# Fitting a nanobody to a TerB family protein

How can a binder grip helices on which greasy side chains sit among polar and charged ones? Covering leucine and isoleucine releases ordered water, but burying a glutamine or glutamate is costly unless it finds a new partner. That is the problem at this site on a bacterial TerB family tellurite resistance protein.

Target: MFLNKLSNNEKNAFLELAHYIARSDNDFSDKQKAIIQTYCLEMQINNIDFNQSSFEIKSVLENFKTENSQKIILLELMALVYSDNILHDKERDVLNQIIEIFNFNPALLNVYSEWTKSILAITAQGQALLEL

Starting nanobody: QVQLVETGGGLVQAGGSLRLSCAASGSTFLLAVMGWFRQAPGKEREFVATINLDTGNTYYADSVKGRFTISRDNGKNMVYLQMHSLKPEDTAIYYCAAIPRLRYSVGGAYQYWGQGTQVTVSS

Predicted complex (target, then binder):
Amino acid sequence: MFLNKLSNNEKNAFLELAHYIARSDNDFSDKQKAIIQTYCLEMQINNIDFNQSSFEIKSVLENFKTENSQKIILLELMALVYSDNILHDKERDVLNQIIEIFNFNPALLNVYSEWTKSILAITAQGQALLEL
Amino acid sequence: QVQLVETGGGLVQAGGSLRLSCAASGSTFLLAVMGWFRQAPGKEREFVATINLDTGNTYYADSVKGRFTISRDNGKNMVYLQMHSLKPEDTAIYYCAAIPRLRYSVGGAYQYWGQGTQVTVSS
């Protein structure tokens, strides 16, 4: 959606976050793999060999210096995790950590979650109408 | 309704070249992204290459970078996969796939798939 507005450092950091959250429940789905490939297409960066043992969430999040970038990555991560139509507990925990580290209102998780579910449903409807 | 049909598969010797074509028909104005996947016998289907139909931006799997080129002809609703320096490991059924425009904008996965075309690289 808005990944082309990120700086190069932010794009690389976002890719690490996407891998981390998608793998947090040990169910890195084929849909999530495909979405990460489309992130690489959109951002024009190479995918990575993600190393979970070296990942430190606070260090990665320091790359997002502006509130706009922080909101962009939160929305994009929410869309990634809802690709399977279920927000798993560990994915929820990671998103809550991000909200807490950015010092956002904790209620933002529910607001972004409901928006993401709504936009996915409306988008599927619109796609179906255009195919008729 | 979008239909994808692959052509251009066949038998080729190692080091050779082959060009695959994917023809899209139906509501093709809906498509934002097209790509190629492959499945070797006894293996999972794997990503090969993808192209944004609007910008022309491309992204490749590491295993094919520098050897394969994805391209588009929007006027003919065609996407191509030009394969060079083919290896026996490239032997697979190659599938064309597409992401609808509205789905792509919200992190959608590939929704439309072709029937596949066989590529066999002999040593």

Each structure and binding outcome here comes from computation, and none has been measured. Residues are numbered sequentially along each chain, without an antibody numbering scheme.

At the start, the nanobody's CDR2 loop lies against target Gln37, Cys40, Leu41 and Gln44. CDR3 reaches Thr38 and the helix running from Ile119 to Glu131, whose end CDR1 also touches. Each mutant is built on and compared with the current lead, initially this design. All substitutions are in the nanobody.

## I51L and Y104F

What do I51L in CDR2 and Y104F in CDR3 do together?

Prediction: They hurt badly, and the current lead stays. Ile51 only grazes target Leu41, while Tyr104 rests on target Thr38. Moving a branch and removing a hydroxyl look mild, yet the mutant has no reliable placement on the target. The contacts do not explain why.

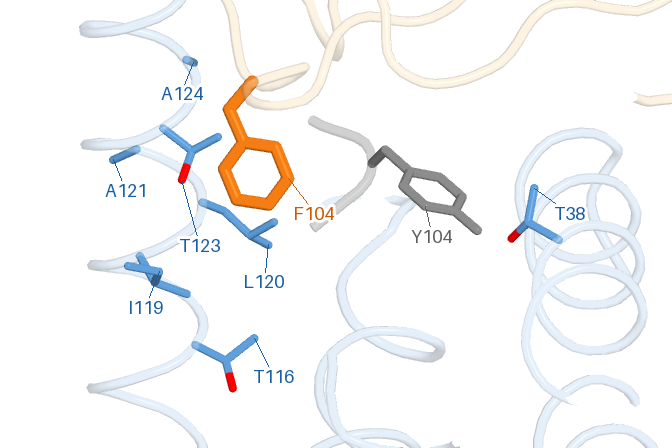
Y104F overlaid on the earlier pose near target Thr38 and Leu120, with the old side chain gray, the new one orange and target residues blue. Here and below, any dashes link polar atoms that lie close in one sampled model; the description keeps to bonds found in a majority of the models.

## L102K and V106G

How does CDR3 respond to L102K and V106G?

Prediction: The modelled interaction gets far weaker, and both are dropped. Leu102 lies against target Gly126 and Gln127, and Val106 against Ile119, Leu120 and Thr123. Adding charge at one position and stripping the other may undo this packing; no dependable binding arrangement emerges.

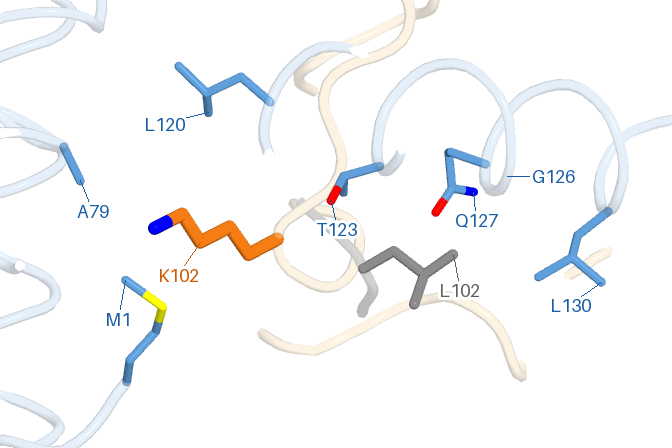
L102K overlaid on the earlier pose near target Gly126, Gln127 and Leu130.

## L30M and R103L

What follows from L30M in CDR1 with R103L in CDR3?

Prediction: The pair helps and enters the current lead. Met30 keeps leucine's contact with target Leu130 but leaves Glu131. Arg103 skims target Thr123 and Gln127, and Leu103 only Thr123, while the nanobody's Tyr112 gains a hydrogen bond to Gln127. That bond, or shedding a poorly paired charge, may contribute, but the substitutions cannot be separated.

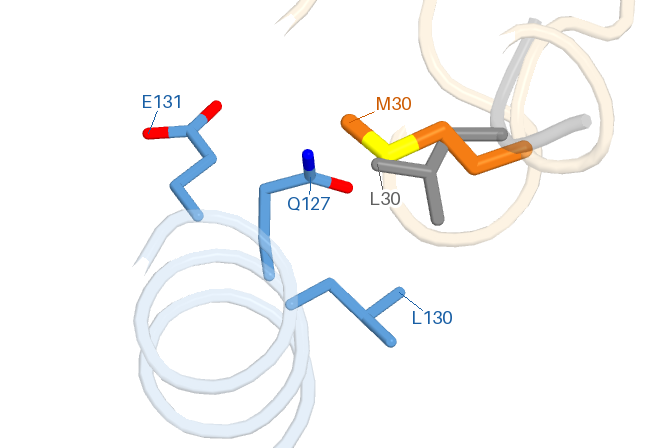
L30M beside target Gln127, Leu130 and Glu131.

## F29P, S105L and G108H

What happens with F29P in CDR1 plus S105L and G108H in CDR3?

Prediction: The modelled interaction gets stronger, and all three are carried forward. Pro29 gives up phenylalanine's contact with target Leu130, and Leu105, like serine, hardly reaches Met1. Where Gly108 only brushes target Ile35, His108 fits against Ile35, Thr38 and Tyr39 and hydrogen-bonds to Thr38. It is a plausible contributor, though this mutant does not isolate it.

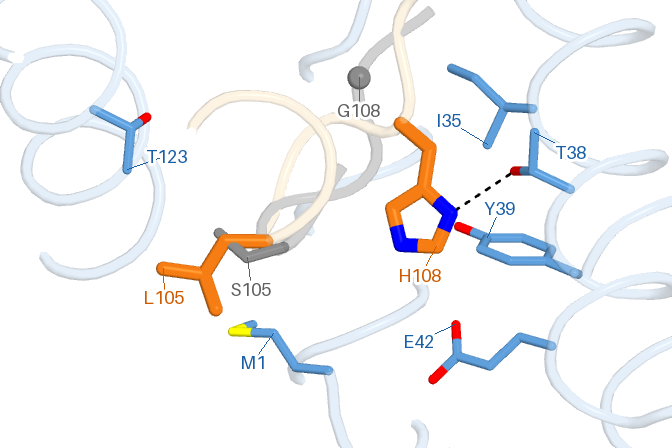
G108H and S105L with target Met1, Ile35, Thr38 and Tyr39.

## L102V

What does L102V do in CDR3?

Prediction: It is expected to hurt, so Leu102 stays. Leucine reaches target Gly126 and Gln127, whereas the shorter valine meets Thr123 instead. Glycine leaves a shallow hollow in a helix surface, which valine may be too short to fill.

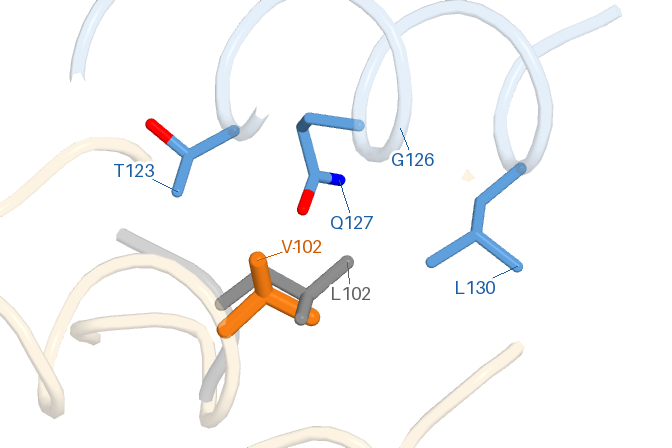
L102V beside target Thr123, Gly126 and Gln127.

## T50R, N57E and L102F

How do T50R and N57E in CDR2 combine with L102F in CDR3?

Prediction: Modelled binding is much weaker, and none is kept. In the current lead, Thr50 contacts target Leu41, Asn57 contacts Gln44, and Leu102 contacts Gly126 and Gln127. The mutant cannot be placed with confidence. Arginine seems ill suited to covering a leucine, but any of these substitutions could contribute.

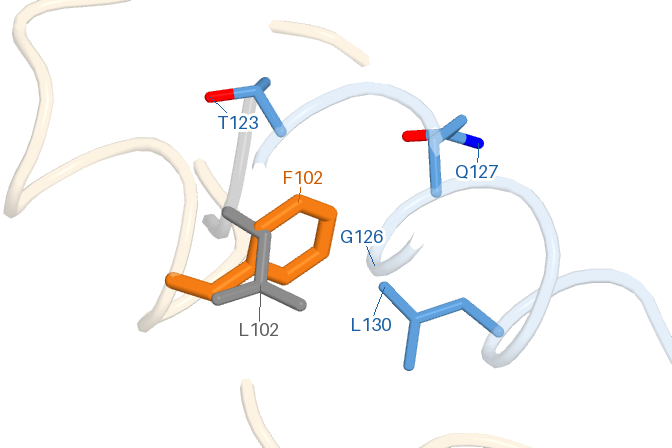
L102F near target Thr123, Gly126, Gln127 and Leu130.

## T50N

What is the effect of T50N in CDR2?

Prediction: The interaction is essentially unchanged, and the current lead keeps Thr50. Asparagine lies against target Leu41 as threonine does, and the nanobody's Val106 picks up target Thr123. Either small, neutral side chain appears to serve.

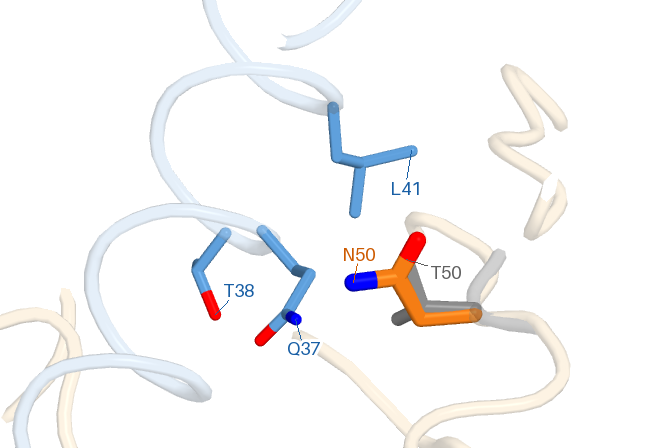
T50N with target Gln37, Thr38 and Leu41.

## Y59G and Y104F

What comes of Y59G in CDR2 with Y104F in CDR3?

Prediction: The pair hurts greatly and is discarded. Tyr59 covers target Gln37, Cys40, Leu41 and Asn46 and hydrogen-bonds to the Asn47 backbone; glycine merely grazes Leu41. Hydrogen bonds from nanobody Thr58 and Lys65 to target Gln44 and Asn46 also vanish.

Phe104 sits more firmly on target Thr38 than Tyr104 does, and nanobody Asn52 and Val106 gain contact with Leu41 and Thr123 respectively. Losing the ring at 59 probably outweighs these gains, although Y104F may share the cost.

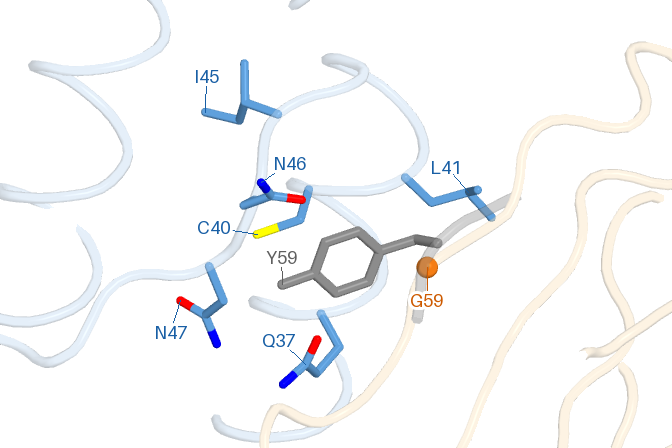
Y59G beside target Gln37, Cys40, Leu41 and Asn47.

## I51V, L103P and V106F

How does I51V in CDR2 fare with L103P and V106F in CDR3?

Prediction: The modelled interaction weakens, leaving the current lead in place. Position 51 still only skims target Leu41, and Pro103 sits closer against Thr123 than leucine does. Phe106 keeps valine's contacts with target Ile119 and Leu120, trading Met1 for Ala79 and Trp115. The contacts show no obvious loss; proline or the bulky ring may strain the loop.

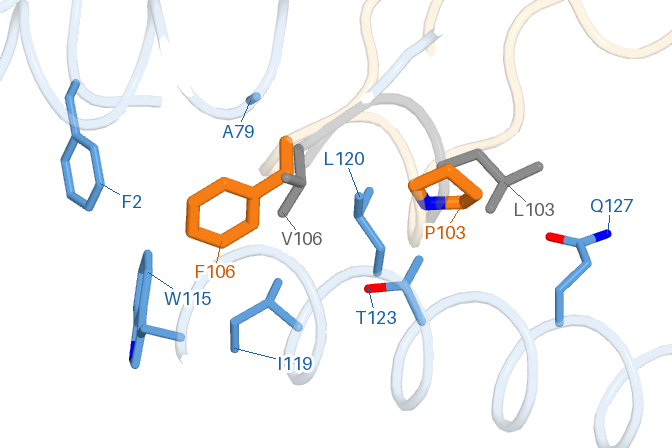
V106F and L103P with target Ala79, Trp115, Ile119, Leu120 and Thr123.

## H108G

What does H108G, restoring glycine in CDR3, do?

Prediction: It hurts, so His108 remains. Glycine makes no lasting target contact, giving up the packing against Ile35, Thr38 and Tyr39 and the hydrogen bond to Thr38. This reversal isolates histidine's value, which probably comes from a ring that both covers surface and offers polar nitrogens.

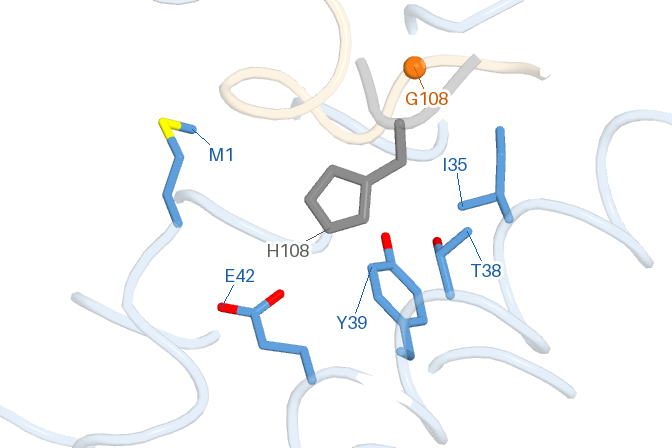
H108G near target Ile35, Thr38, Tyr39 and Glu42.

## L102F

How does L102F behave alone?

Prediction: The modelled interaction gets weaker, and leucine is retained. Phenylalanine keeps target Gly126 and Gln127 and adds Thr123 and Leu130, so touching more does not ensure a better fit. With valine also disfavored, shape seems to matter. The milder loss suggests that T50R or N57E adds to the damage in the earlier combination.

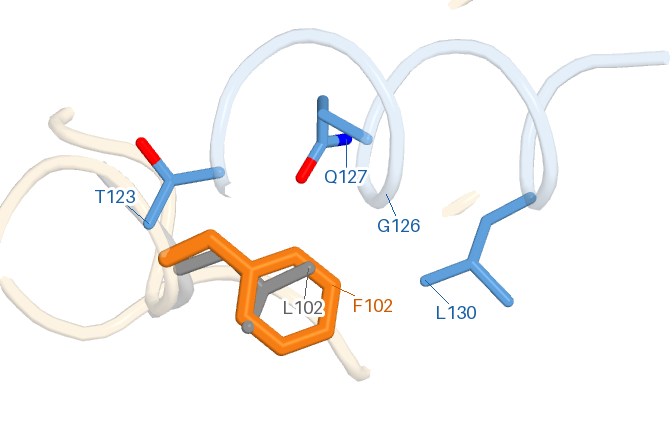
L102F against target Thr123, Gly126, Gln127 and Leu130.

## L102M, L105I and V106I

What do L102M, L105I and V106I do within CDR3?

Prediction: Together they are expected to hurt, and none carries forward. Met102 keeps target Gly126 but trades Gln127 for Thr123, while Ile105 closes in on Met1. Ile106 keeps target Ile119 and reaches Ala79 and Trp115, leaving Met1 and Leu120. All remain nonpolar, which points to altered fit without singling out one substitution.

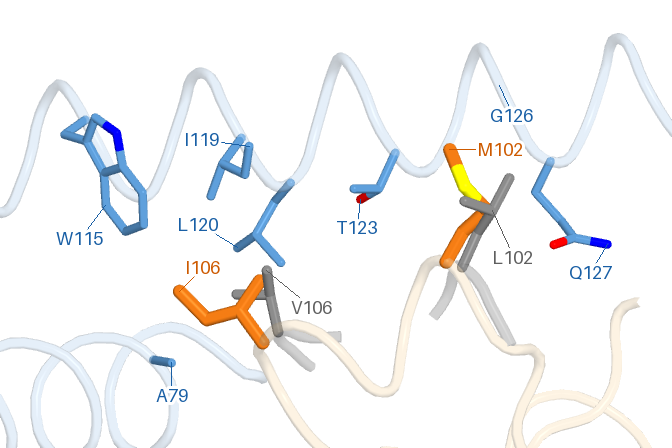
V106I and L102M with target Ala79, Trp115, Ile119, Thr123 and Gly126.

## P100I, L105T and Y110L

What is the result of P100I, L105T and Y110L in CDR3?

Prediction: The modelled interaction becomes far weaker, and the mutant is set aside. Pro100 rests on target Gln127 and Tyr110 on Ala34, while Leu105 hardly touches Met1. No trustworthy arrangement replaces these contacts. Losing proline's backbone restraint or tyrosine's broad ring could be responsible.

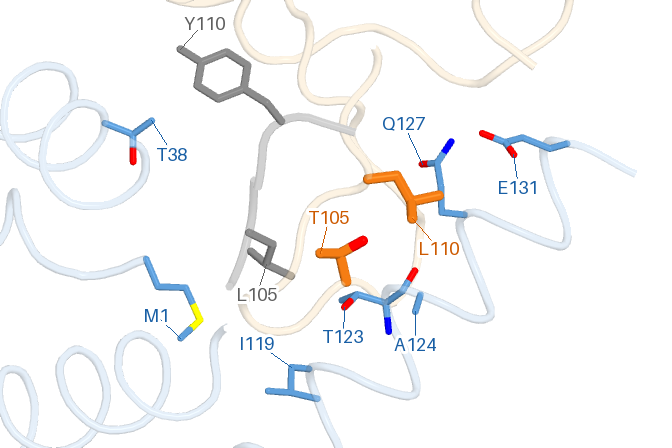
Y110L and L105T overlaid on the earlier pose, with target Met1, Thr38 and Thr123.

## N57S

What does N57S change in CDR2?

Prediction: It makes little difference, and Asn57 stays. Asparagine lies against target Gln44, whereas serine only brushes Gln44 and Leu41. Elsewhere, nanobody Val2 gains contact with target Glu131. Close packing at 57 appears dispensable.

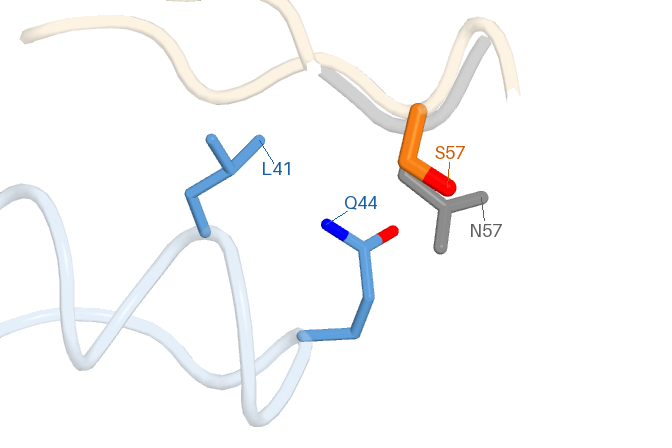
N57S beside target Leu41 and Gln44.

## Y59H

What is the effect of Y59H in CDR2?

Prediction: The modelled interaction strengthens, and His59 joins the current lead. Histidine loses tyrosine's contact with target Asn46 and its bond to the Asn47 backbone. It still covers Gln37, Cys40 and Leu41, and now hydrogen-bonds to Gln37. The smaller ring may preserve the useful packing while satisfying the glutamine it covers.

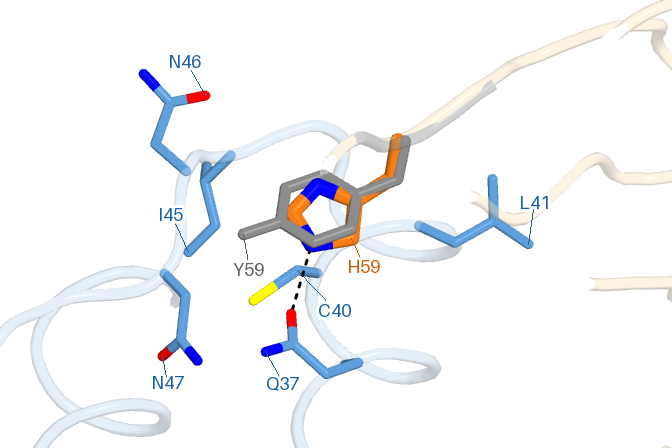
Y59H with target Gln37, Cys40, Leu41 and Asn47.

## N52L, P100N and Y112L

What happens when N52L in CDR2 accompanies P100N and Y112L in CDR3?

Prediction: They hurt severely, and the current lead stands. Asn52 only grazes target Leu41, but Pro100 contacts Gln127, and Tyr112 hydrogen-bonds to Gln127 and Glu131. Leucine cannot supply those bonds, and asparagine frees the backbone. Either could explain why the mutant finds no convincing position.

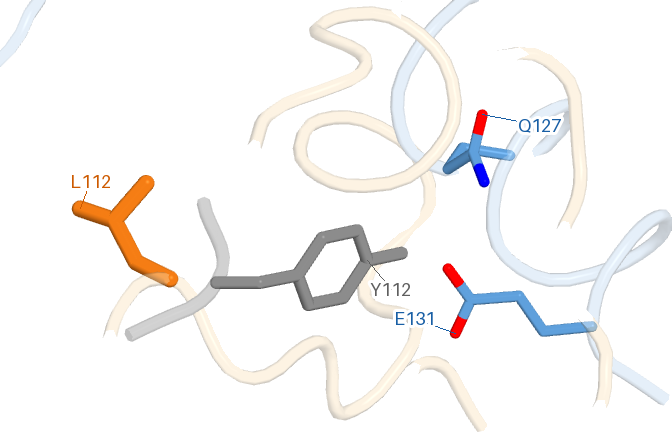
Y112L overlaid on the earlier pose near target Gln127 and Glu131.

## S27M and P100L

What follows from S27M in CDR1 and P100L in CDR3?

Prediction: Modelled binding weakens sharply, and neither is adopted. Ser27 just reaches target Glu131 and Pro100 lies on Gln127, but the mutant's placement is unresolved. Every mutant replacing Pro100 shares this outcome, suggesting that proline shapes the loop, although it is never changed alone.

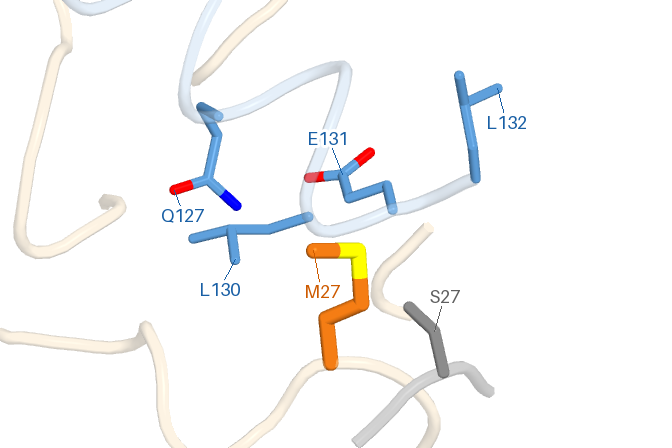
S27M overlaid on the earlier pose near target Leu130, Glu131 and Leu132.

## What this target wants from a binder

The best design carries F29P, L30M, Y59H, R103L, S105L and G108H. Its predicted interaction is far stronger than the starting design's, with a confidently modelled interface.

Final nanobody: QVQLVETGGGLVQAGGSLRLSCAASGSTPMLAVMGWFRQAPGKEREFVATINLDTGNTHYADSVKGRFTISRDNGKNMVYLQMHSLKPEDTAIYYCAAIPRLLYLVGHAYQYWGQGTQVTVSS

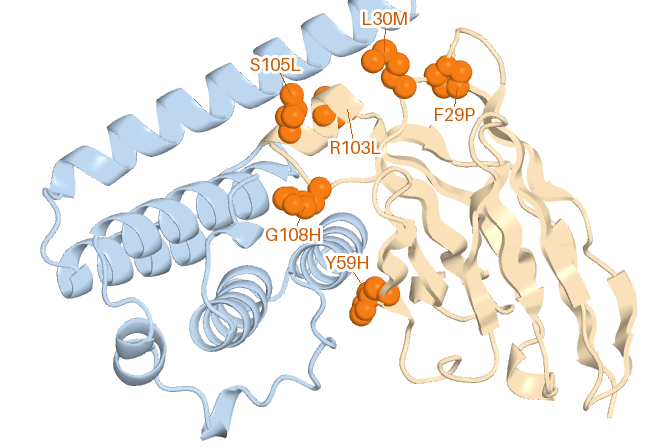
The final complex, with the target pale blue, the nanobody pale orange and side chains that differ from the start as orange spheres.

The predictions favor rings that both pack and hydrogen-bond. The nanobody's His59 does this at target Gln37, Cys40 and Leu41. His108 does it at Ile35, Thr38 and Tyr39, also bonding to Glu42 in the final model. Small, neutral residues suffice at nanobody positions 50 and 57.

Along the target helix from Ile119 to Glu131, they favor closely fitted nonpolar side chains. Nanobody Leu102, over Gly126 and Gln127, outperforms both valine and phenylalanine. Evidence from combined substitutions also supports keeping Val106 against target Ile119 and Leu120, Leu103 and Pro100 beside Gln127, and Tyr112 bonded to Gln127 and Glu131.

The predictions argue against glycine at nanobody position 108 and, less directly, against glycine at 59 or 106, new charges at 50, 57 or 102, and phenylalanine at 104. Extra bulk alone is not expected to help: the favored side chains match the local shape and give nearby polar groups a partner.